# Substitutions in a minibinder designed against ribonuclease VapC

The target is the bacterial ribonuclease VapC.

Target sequence: MILLDSSAWIEYFTKGPLSKEITHTIKSEEDILVPTIVIFEVYRKIKQLVSAEEGLIATAFLSSFDSIELTREIALSAADLSSEHHLGMADSFILATAQHHNALLITLDHDFIKIPGVKVLKRK

Starting binder sequence: QDLLEIYLEALRTYNKRYKAAAEEVEQAIDDGATLEELEEVIRKSPFTDDQAQAILILFKRMLRAADGGDGKAKKKAKKKKKKKQ

Folding the sequences together gives this model.
């Protein structure tokens, strides 16, 4: 079970240098979780980078996977993780969601490098 | 591999709710469905409005690419037989 954050999804959609590794990871996993906050970030970023139409296509593609909504329990956990790891709100919600579901968080964001349960993808 | 094929594969593979509908769309496309025929298949489906819209956008792009293609389109290879006496 894996959870990709918006950085990983954007790399996938824009066919960046790590997109082949991300594609392999997606195809090798049975369960992929998509928090609604990731949908927000992907839509906003793709709309800005490309177009509203491409943003819609990207977020419709994300609906192929299990959508995870924010809950009170996740929000409280996110607040604690935010303080513990000095994370912004979105990153803390994403990390809390991954931990609540025992999912491996996949990200390109190096700020996660020291956090357990996170796989940071990096160019060699 | 085009984006429509990737999208339908994901719907078929990762979401049991949409598996049969995604297979039906794939089959209709393989059978040479027109846009109107595909719209009917999608109308009867459990797809959400944004899923339906994305499928139709990508299908329209595929049709446009085939019309302006390099002349190697599969549809062009399939010809109607004619009988001459």
């Amino acid at each position: 079970m894996i959870l990709l954050d918006s950085s990983a999804w954007i790399e996938y959609f824009t066919k960046g240098p790590l997109s082949k590794e991300i594609t392999h990871t997606i195809k090798s996993e049975e369960d992929i979780l998509v928090p609604t906050i990731v949908i927000f970030e992907v839509y906003r970023k793709i709309k800005q980078l490309v177009s509203a139409e491409e943003g819609l296509i990207a977020t419709a593609f994300l609906s192929s996977f299990d959508s995870i909504e924010l809950t009170r329990e996740i929000a409280l956990s996110a607040a604690d993780l935010s303080s513990e790891h000095h994370l912004g709100m979105a990153d803390s919600f994403i990390l809390a969601t991954a931990q609540h579901h025992n999912a491996l968080l996949i990200t390109l964001d190096h700020d996660f490098i020291k956090i357990p349960g996170v796989k940071v993808l990096k160019r060699k | 591999q085009d984006l429509l094929e990737i999208y339908l594969e994901a719907l078929r593979t990762y979401n049991k709710r949409y598996k049969a509908a995604a297979e039906e769309v794939e089959q209709a496309i393989d059978d040479g469905a027109t846009l109107e025929e595909l719209e009917e298949v999608i109308r009867k489906s459990p797809f959400t409005d944004d899923q339906a819209q994305a499928i139709l956008i990508l299908f329209k792009r595929m049709l446009r690419a085939a019309d302006g293609g390099d002349g190697k389109a599969k549809k062009k290879a399939k010809k109607k037989k004619k009988k001459k006496q």

All structures and binding effects described here are computed predictions, not experimental measurements.

## Trial 1

The binder changes from D to F at position 50, in helix 4, where the aspartate grazes target L56 and A60. In the prediction, this seems to hurt binding, and the starting binder remains the parent sequence. The variant has no reliable pose, but a bulky ring may fit poorly at this margin of the interface.

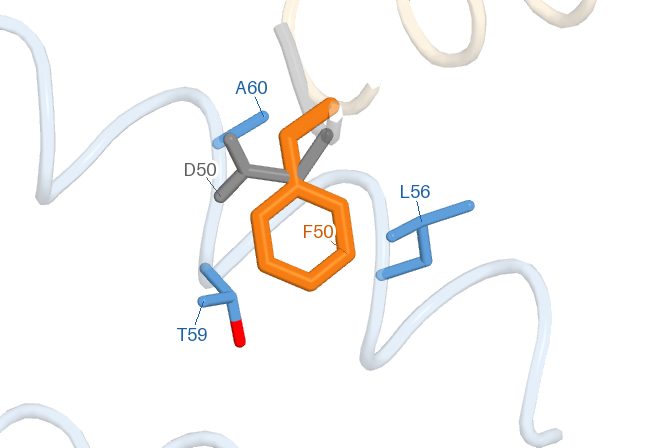
D (gray) to F (orange) at binder position 50, with target L56, T59 and A60 in blue. Each close-up shows one of several predicted models, with close polar atoms joined by dashes; only those that persist from model to model count as bonds in the text.

## Trial 2

K to A at position 75 shortens a binder loop residue with no stable target contact. The substitution is predicted to be neutral for binding and is not retained. The variant's placement is uncertain, although the outcome is consistent with a position outside the interface.

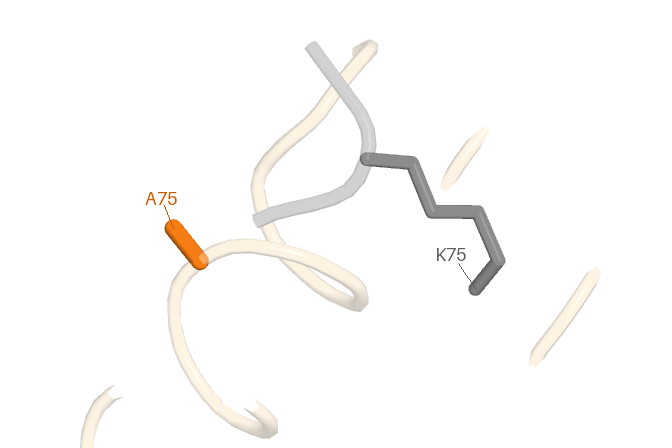
K to A at position 75, overlaid on the earlier design's pose, with no target residue near enough to draw.

## Trial 3

This trial combines E to K at position 9, Y to N at position 14 and Y to H at position 18. Binder Y14 hydrogen bonds to the backbone of target I26 and rests against I26, I32 and F65. Binder Y18 grazes target S63, and E9 has no stable contact. One would expect the variant to bind about as tightly as the parent sequence, which is kept. No dependable pose emerges, and the contacts do not explain why replacing Y14 costs so little here.

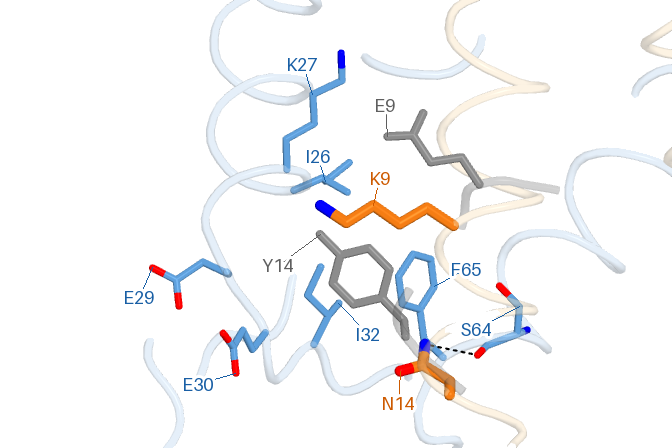
Y to N at position 14 and E to K at position 9, with target residues including I26, K27, I32 and F65.

## Trial 4

K to L at position 74 replaces a binder loop lysine that does not engage the target. The change seems to do nothing to predicted binding and is set aside. The leucine also finds no partner, so its hydrophobic surface presumably adds nothing to the interface.

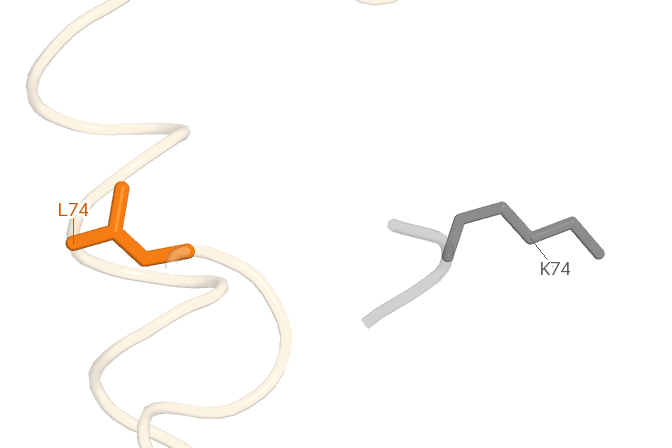
K to L at position 74, with the old binder overlaid on the new pose and no target residue within drawing range.

## Trial 5

E to D at position 5 shortens an acidic side chain in binder helix 1 that has no persistent target contact. It is predicted to be neutral for binding, and the parent sequence stands. The aspartate also stays off the target, which may explain the tolerance, although binder Y14 loses its packing against target I32.

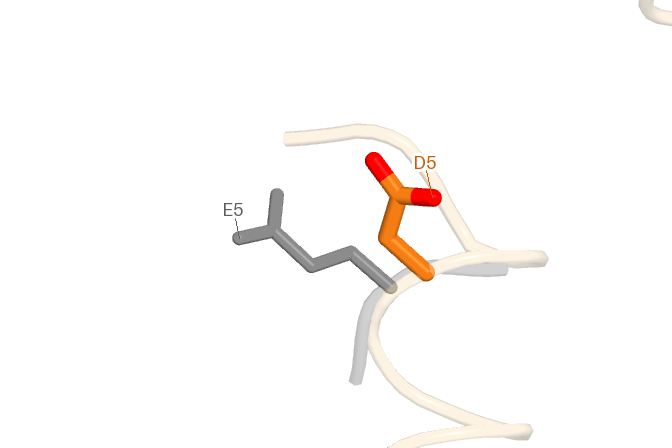
E to D at position 5, with no target residue near enough to draw.

## Trial 6

The substitutions are N to Y at position 15, Q to N at position 51 and L to Q at position 58. Binder N15 brushes target S63 and S64, Q51 packs against and hydrogen bonds to target S63, and L58 rests on target I57. One would expect weaker binding than with the parent sequence, and the variant is dropped. Its pose is unresolved. A shorter reach at 51 or a polar amide against target I57 could contribute, but no substitution is isolated.

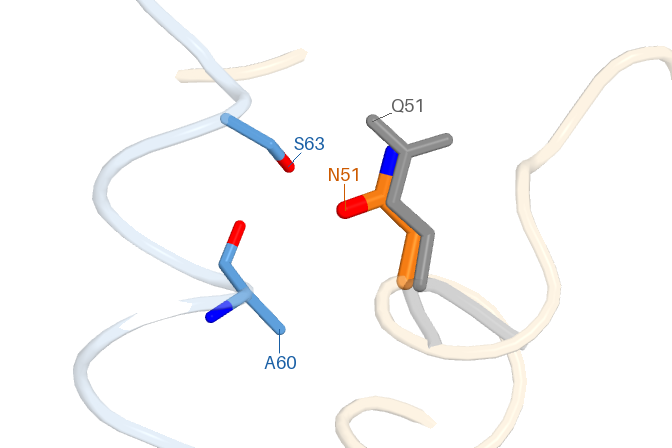
Q to N at position 51, overlaid on the earlier design's pose, with target A60 and S63.

## Trial 7

I to V at position 57 trims a residue in binder helix 4 that lies against target E53. The change seems to hurt modelled binding and is not kept. The variant cannot be placed reliably, but the smaller side chain may loosen packing in this parent sequence.

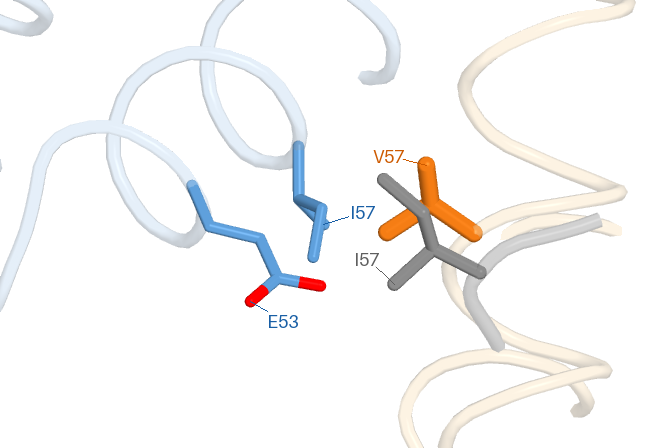
I to V at binder position 57, with target E53 and I57.

## Trial 8

This trial makes E to D at position 5, E to K at position 9 and M to L at position 62. None of the original residues contacts the target consistently. Applied together, the substitutions are predicted to benefit binding, and the variant becomes the parent sequence.

Binder K9 grazes target K27, while D5 and L62 make no stable contact. Elsewhere, binder L3 gains packing against target Y12 and F61, and binder I6 against target K27. Binder Y7 and Y14 lose their hydrogen bonds to the target backbone, and A10 loses its packing with target F61. Helix 1 appears to settle differently, engaging more of its N-terminal end. No single substitution can be credited, and the one at position 5 is neutral alone.

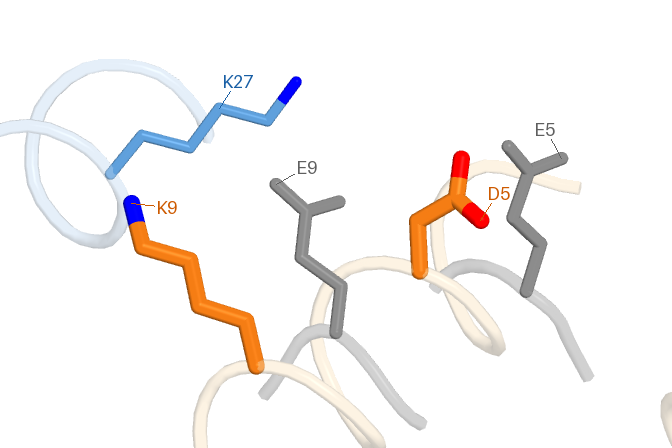
E to K at position 9 and E to D at position 5, with target K27.

## Trial 9

I to L at position 57 accompanies R to Q at position 61. Binder I57 sits against target E53 and I57, and binder R61 forms salt bridges with target E53 and E54. One would expect this variant to bind far more weakly than the parent sequence, and it is discarded. No reliable pose is found. Losing the positive charge opposite the glutamates is a plausible cause, although the altered branching at 57 may also matter.

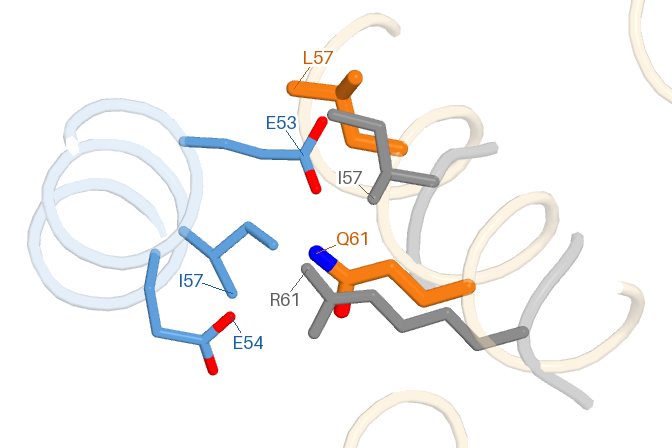
I to L at position 57 and R to Q at position 61, overlaid on the earlier design's pose, with target E53, E54 and I57.

## Trial 10

T to P at position 48 alters a binder loop residue with no lasting target contact. The change seems to help predicted binding greatly and is carried forward. The proline also stays off the target, but binder Q51 gains packing and a backbone hydrogen bond with target A60, and binder Y14 gains packing with target D31. Proline restricts backbone motion, so it may hold the start of helix 4 in a favorable position.

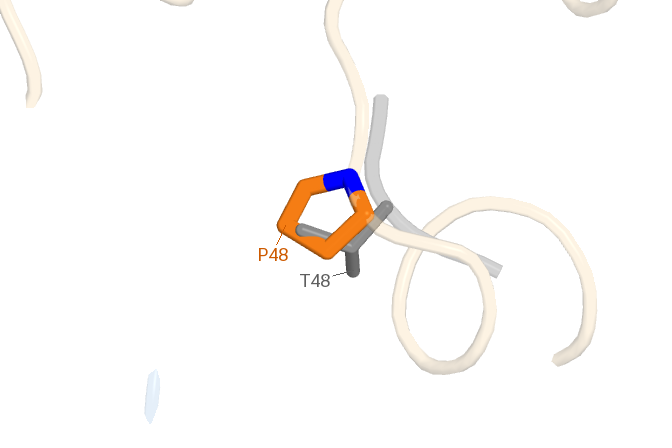
T to P at position 48, with no target residue within drawing range.

## Trial 11

L to H at position 11 replaces a residue in binder helix 1 that rests on target S64. It is predicted to be strongly detrimental to binding, so leucine stays. The bound arrangement is uncertain, but a flat, polar ring probably cannot reproduce the aliphatic packing.

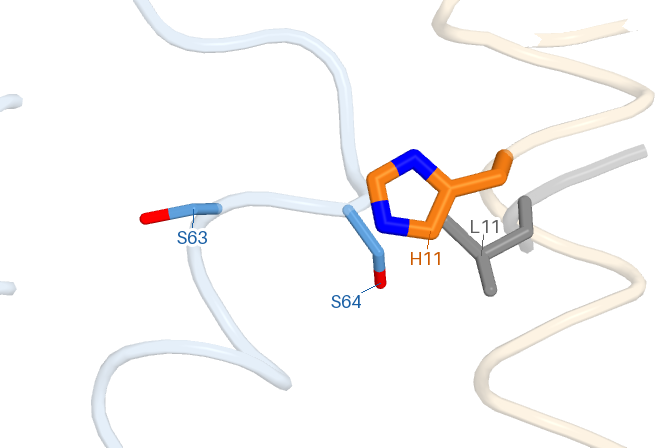
L to H at position 11, with target S63 and S64.

## Trial 12

The binder changes from D to M at position 2, where the aspartate forms a salt bridge with target K27. One would expect the variant to bind more weakly, and the parent sequence is kept. Methionine still lies against K27, but nonpolar contact apparently does not make up for the charge pair.

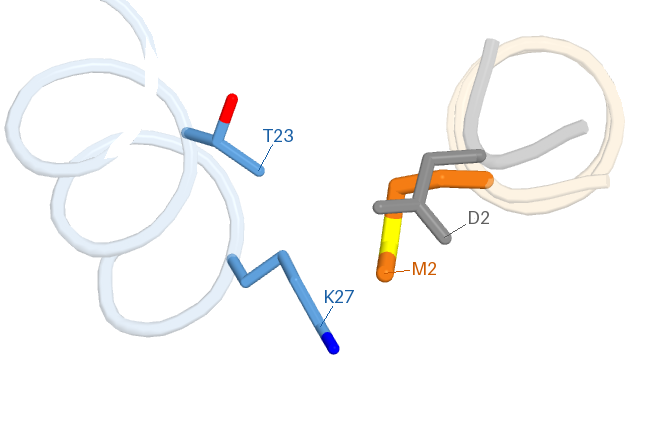
D to M at position 2, with target T23 and K27.

## Trial 13

The substitutions are K to R at position 9, L to F at position 11 and Q to S at position 51. Binder K9 grazes target K27, L11 rests on target S64, and Q51 packs against target A60 and hydrogen bonds to its backbone. The combination seems to hurt computed binding severely and is dropped. With no dependable pose, the cause is open: a ring may crowd position 11, and serine may be too short to reach A60.

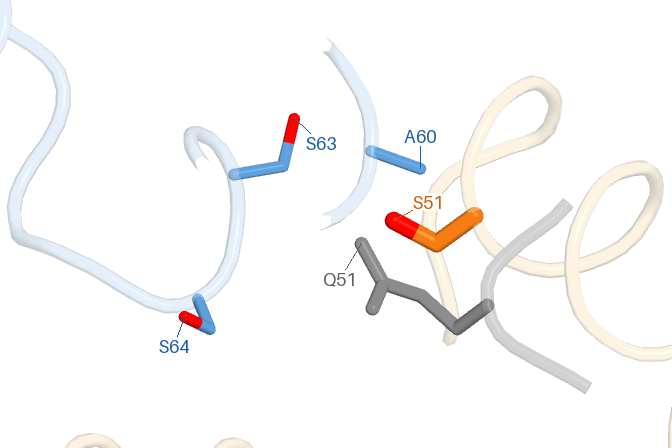
Q to S at position 51, with target A60, S63 and S64.

## Trial 14

L to M at position 58 changes a residue in binder helix 4 that contacts target I57. It is predicted to be highly detrimental to binding and is not retained. The variant has no well-defined pose. Both side chains are hydrophobic, which suggests that leucine's branched shape matters here.

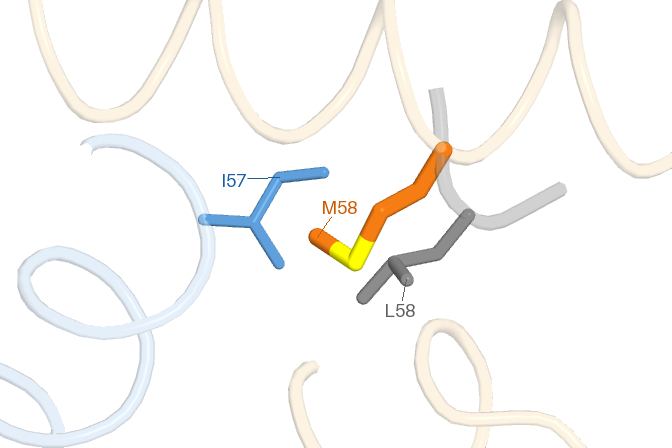
L to M at position 58, with target I57.

## Trial 15

D to Y at position 2 is paired with N to S at position 15. Binder D2 forms a salt bridge with target K27, and N15, in a loop, hydrogen bonds to the backbone of target S64. One would expect much weaker binding than with the parent sequence, which stands. The pose is unresolved. Loss of the charge pair probably contributes, as in trial 12, and the shorter serine may add to the cost.

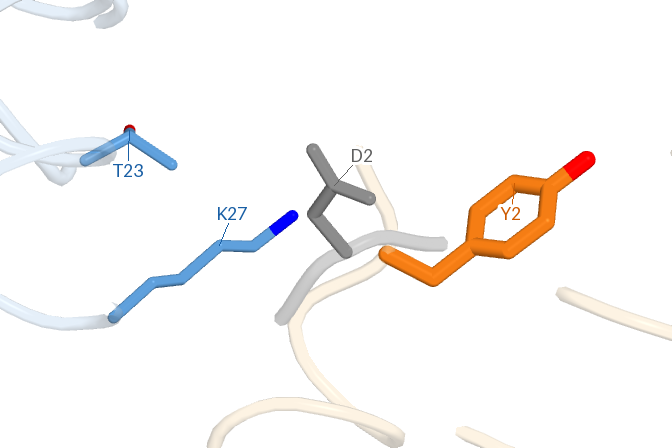
D to Y at position 2, overlaid on the earlier design's pose, with target T23 and K27.

## Trial 16

This trial makes Y to F at position 7 and D to Q at position 50. Binder Y7 lies against target A60, F61 and S64, while D50 only brushes A60. The pair seems to help predicted binding, and both enter the parent sequence.

Binder F7 keeps the tyrosine's contacts, Q50 now packs against target A60, and binder A54 gains contact with target I57. Removing a hydroxyl and a charge may make this largely nonpolar patch easier to bury, but the two effects cannot be separated.

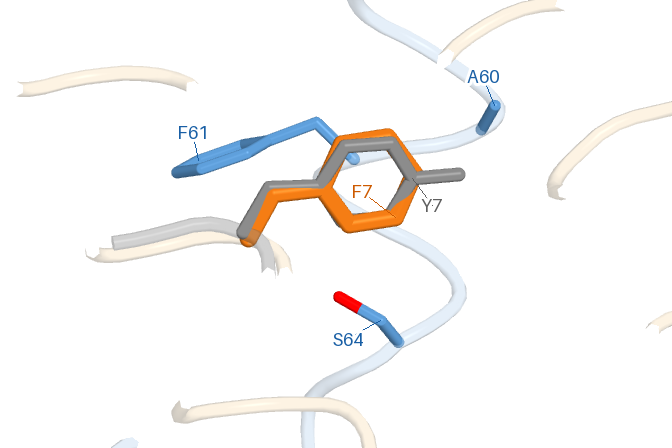
Y to F at position 7, with target A60, F61 and S64.

## Trial 17

The substitutions are L to F at position 3, T to M at position 13 and I to T at position 57. Binder L3 packs against target Y12 and F61, T13 grazes target E30, and binder I57 rests on target E53 and I57. The set is predicted to be neutral for binding and is not adopted.

Binder F3 keeps the leucine's partners and adds target F13 and I57, whereas M13 has no stable contact and T57 only skims target E53 and I57. A gain at position 3 may offset a loss at 57, or each effect may simply be small.

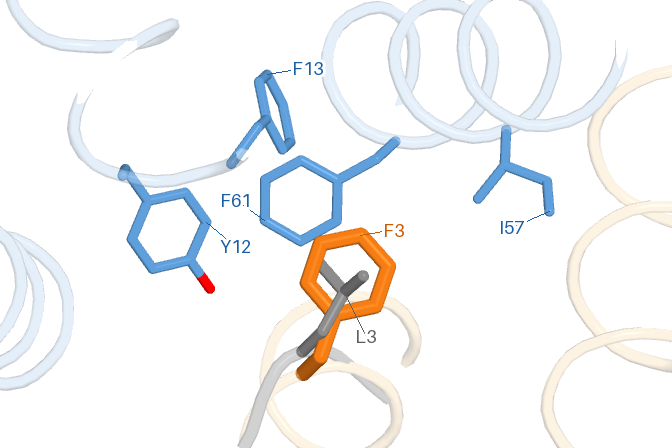
L to F at position 3, with target Y12, F13, I57 and F61.

## Trial 18

A to V at position 10 enlarges a residue in binder helix 1 that sits against target S64 and F65. One would expect the variant to bind more tightly than the parent sequence, and it is retained. Valine keeps both contacts and also reaches target F61, probably filling space beside the aromatic rings. Binder Q51 gains a hydrogen bond to target S64, while binder F7 loses its packing there.

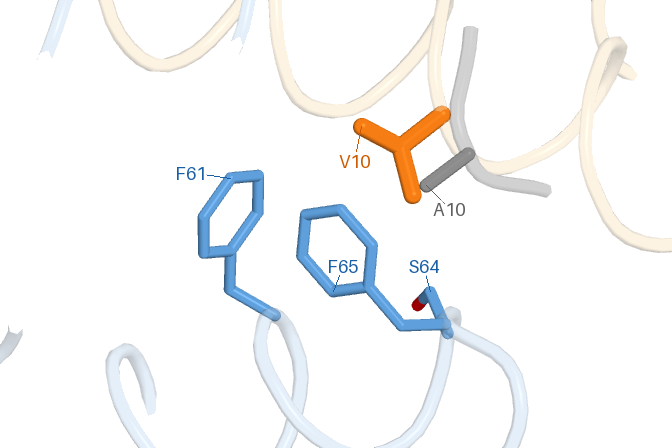
A to V at position 10, with target F61, S64 and F65.

## Final design and interface preferences

The trial 18 variant is the best design overall, with a confidently modelled interface and far better predicted binding than the starting binder. It carries E to D at position 5, Y to F at 7, E to K at 9, A to V at 10, T to P at 48, D to Q at 50 and M to L at 62.

Final binder sequence: QDLLDIFLKVLRTYNKRYKAAAEEVEQAIDDGATLEELEEVIRKSPFPDQQAQAILILFKRLLRAADGGDGKAKKKAKKKKKKKQ

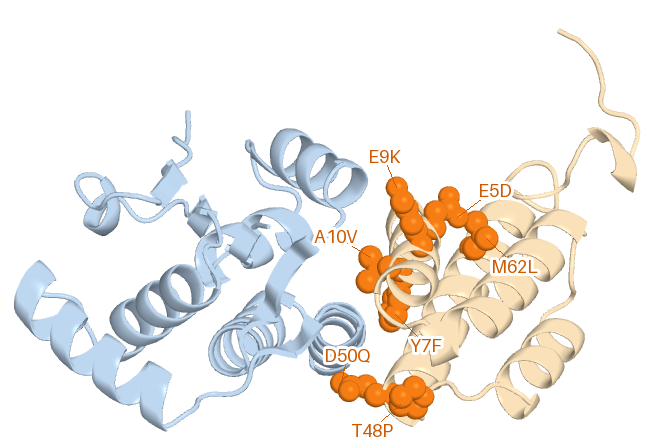
The final complex, with the target in pale blue, the binder in pale orange and side chains that differ from the start as orange spheres.

The predictions favor a binder whose helices 1 and 4 cover target I57, A60, F61, S64 and F65 with closely fitting nonpolar side chains. In binder helix 1, these are L3, I6, F7, V10 and L11, with valine preferred over alanine at 10. In helix 4, they are A54, I57 and L58. Binder Y14 hydrogen bonds to the backbone of target I32 and rests on target F65 and D66, although trial 3 leaves its importance uncertain.

Around this core, the predictions favor an acidic residue at binder position 2 opposite target K27, and arginine at 61 opposite target E53 and E54. Glutamine appears to suit binder position 50, against target A60, and position 51, where it hydrogen bonds to the A60 backbone and to target S64. The evidence at 61 and for both glutamines comes from combined substitutions. Proline is strongly favored at binder position 48 despite making no stable target contact, whereas the substitutions at 74 and 75 offer no predicted gain.

In the binder, the predictions argue against removing the salt-bridging charges, placing rings at 11 or 50, shortening Q51, trimming I57 to valine, or replacing L58, even with methionine.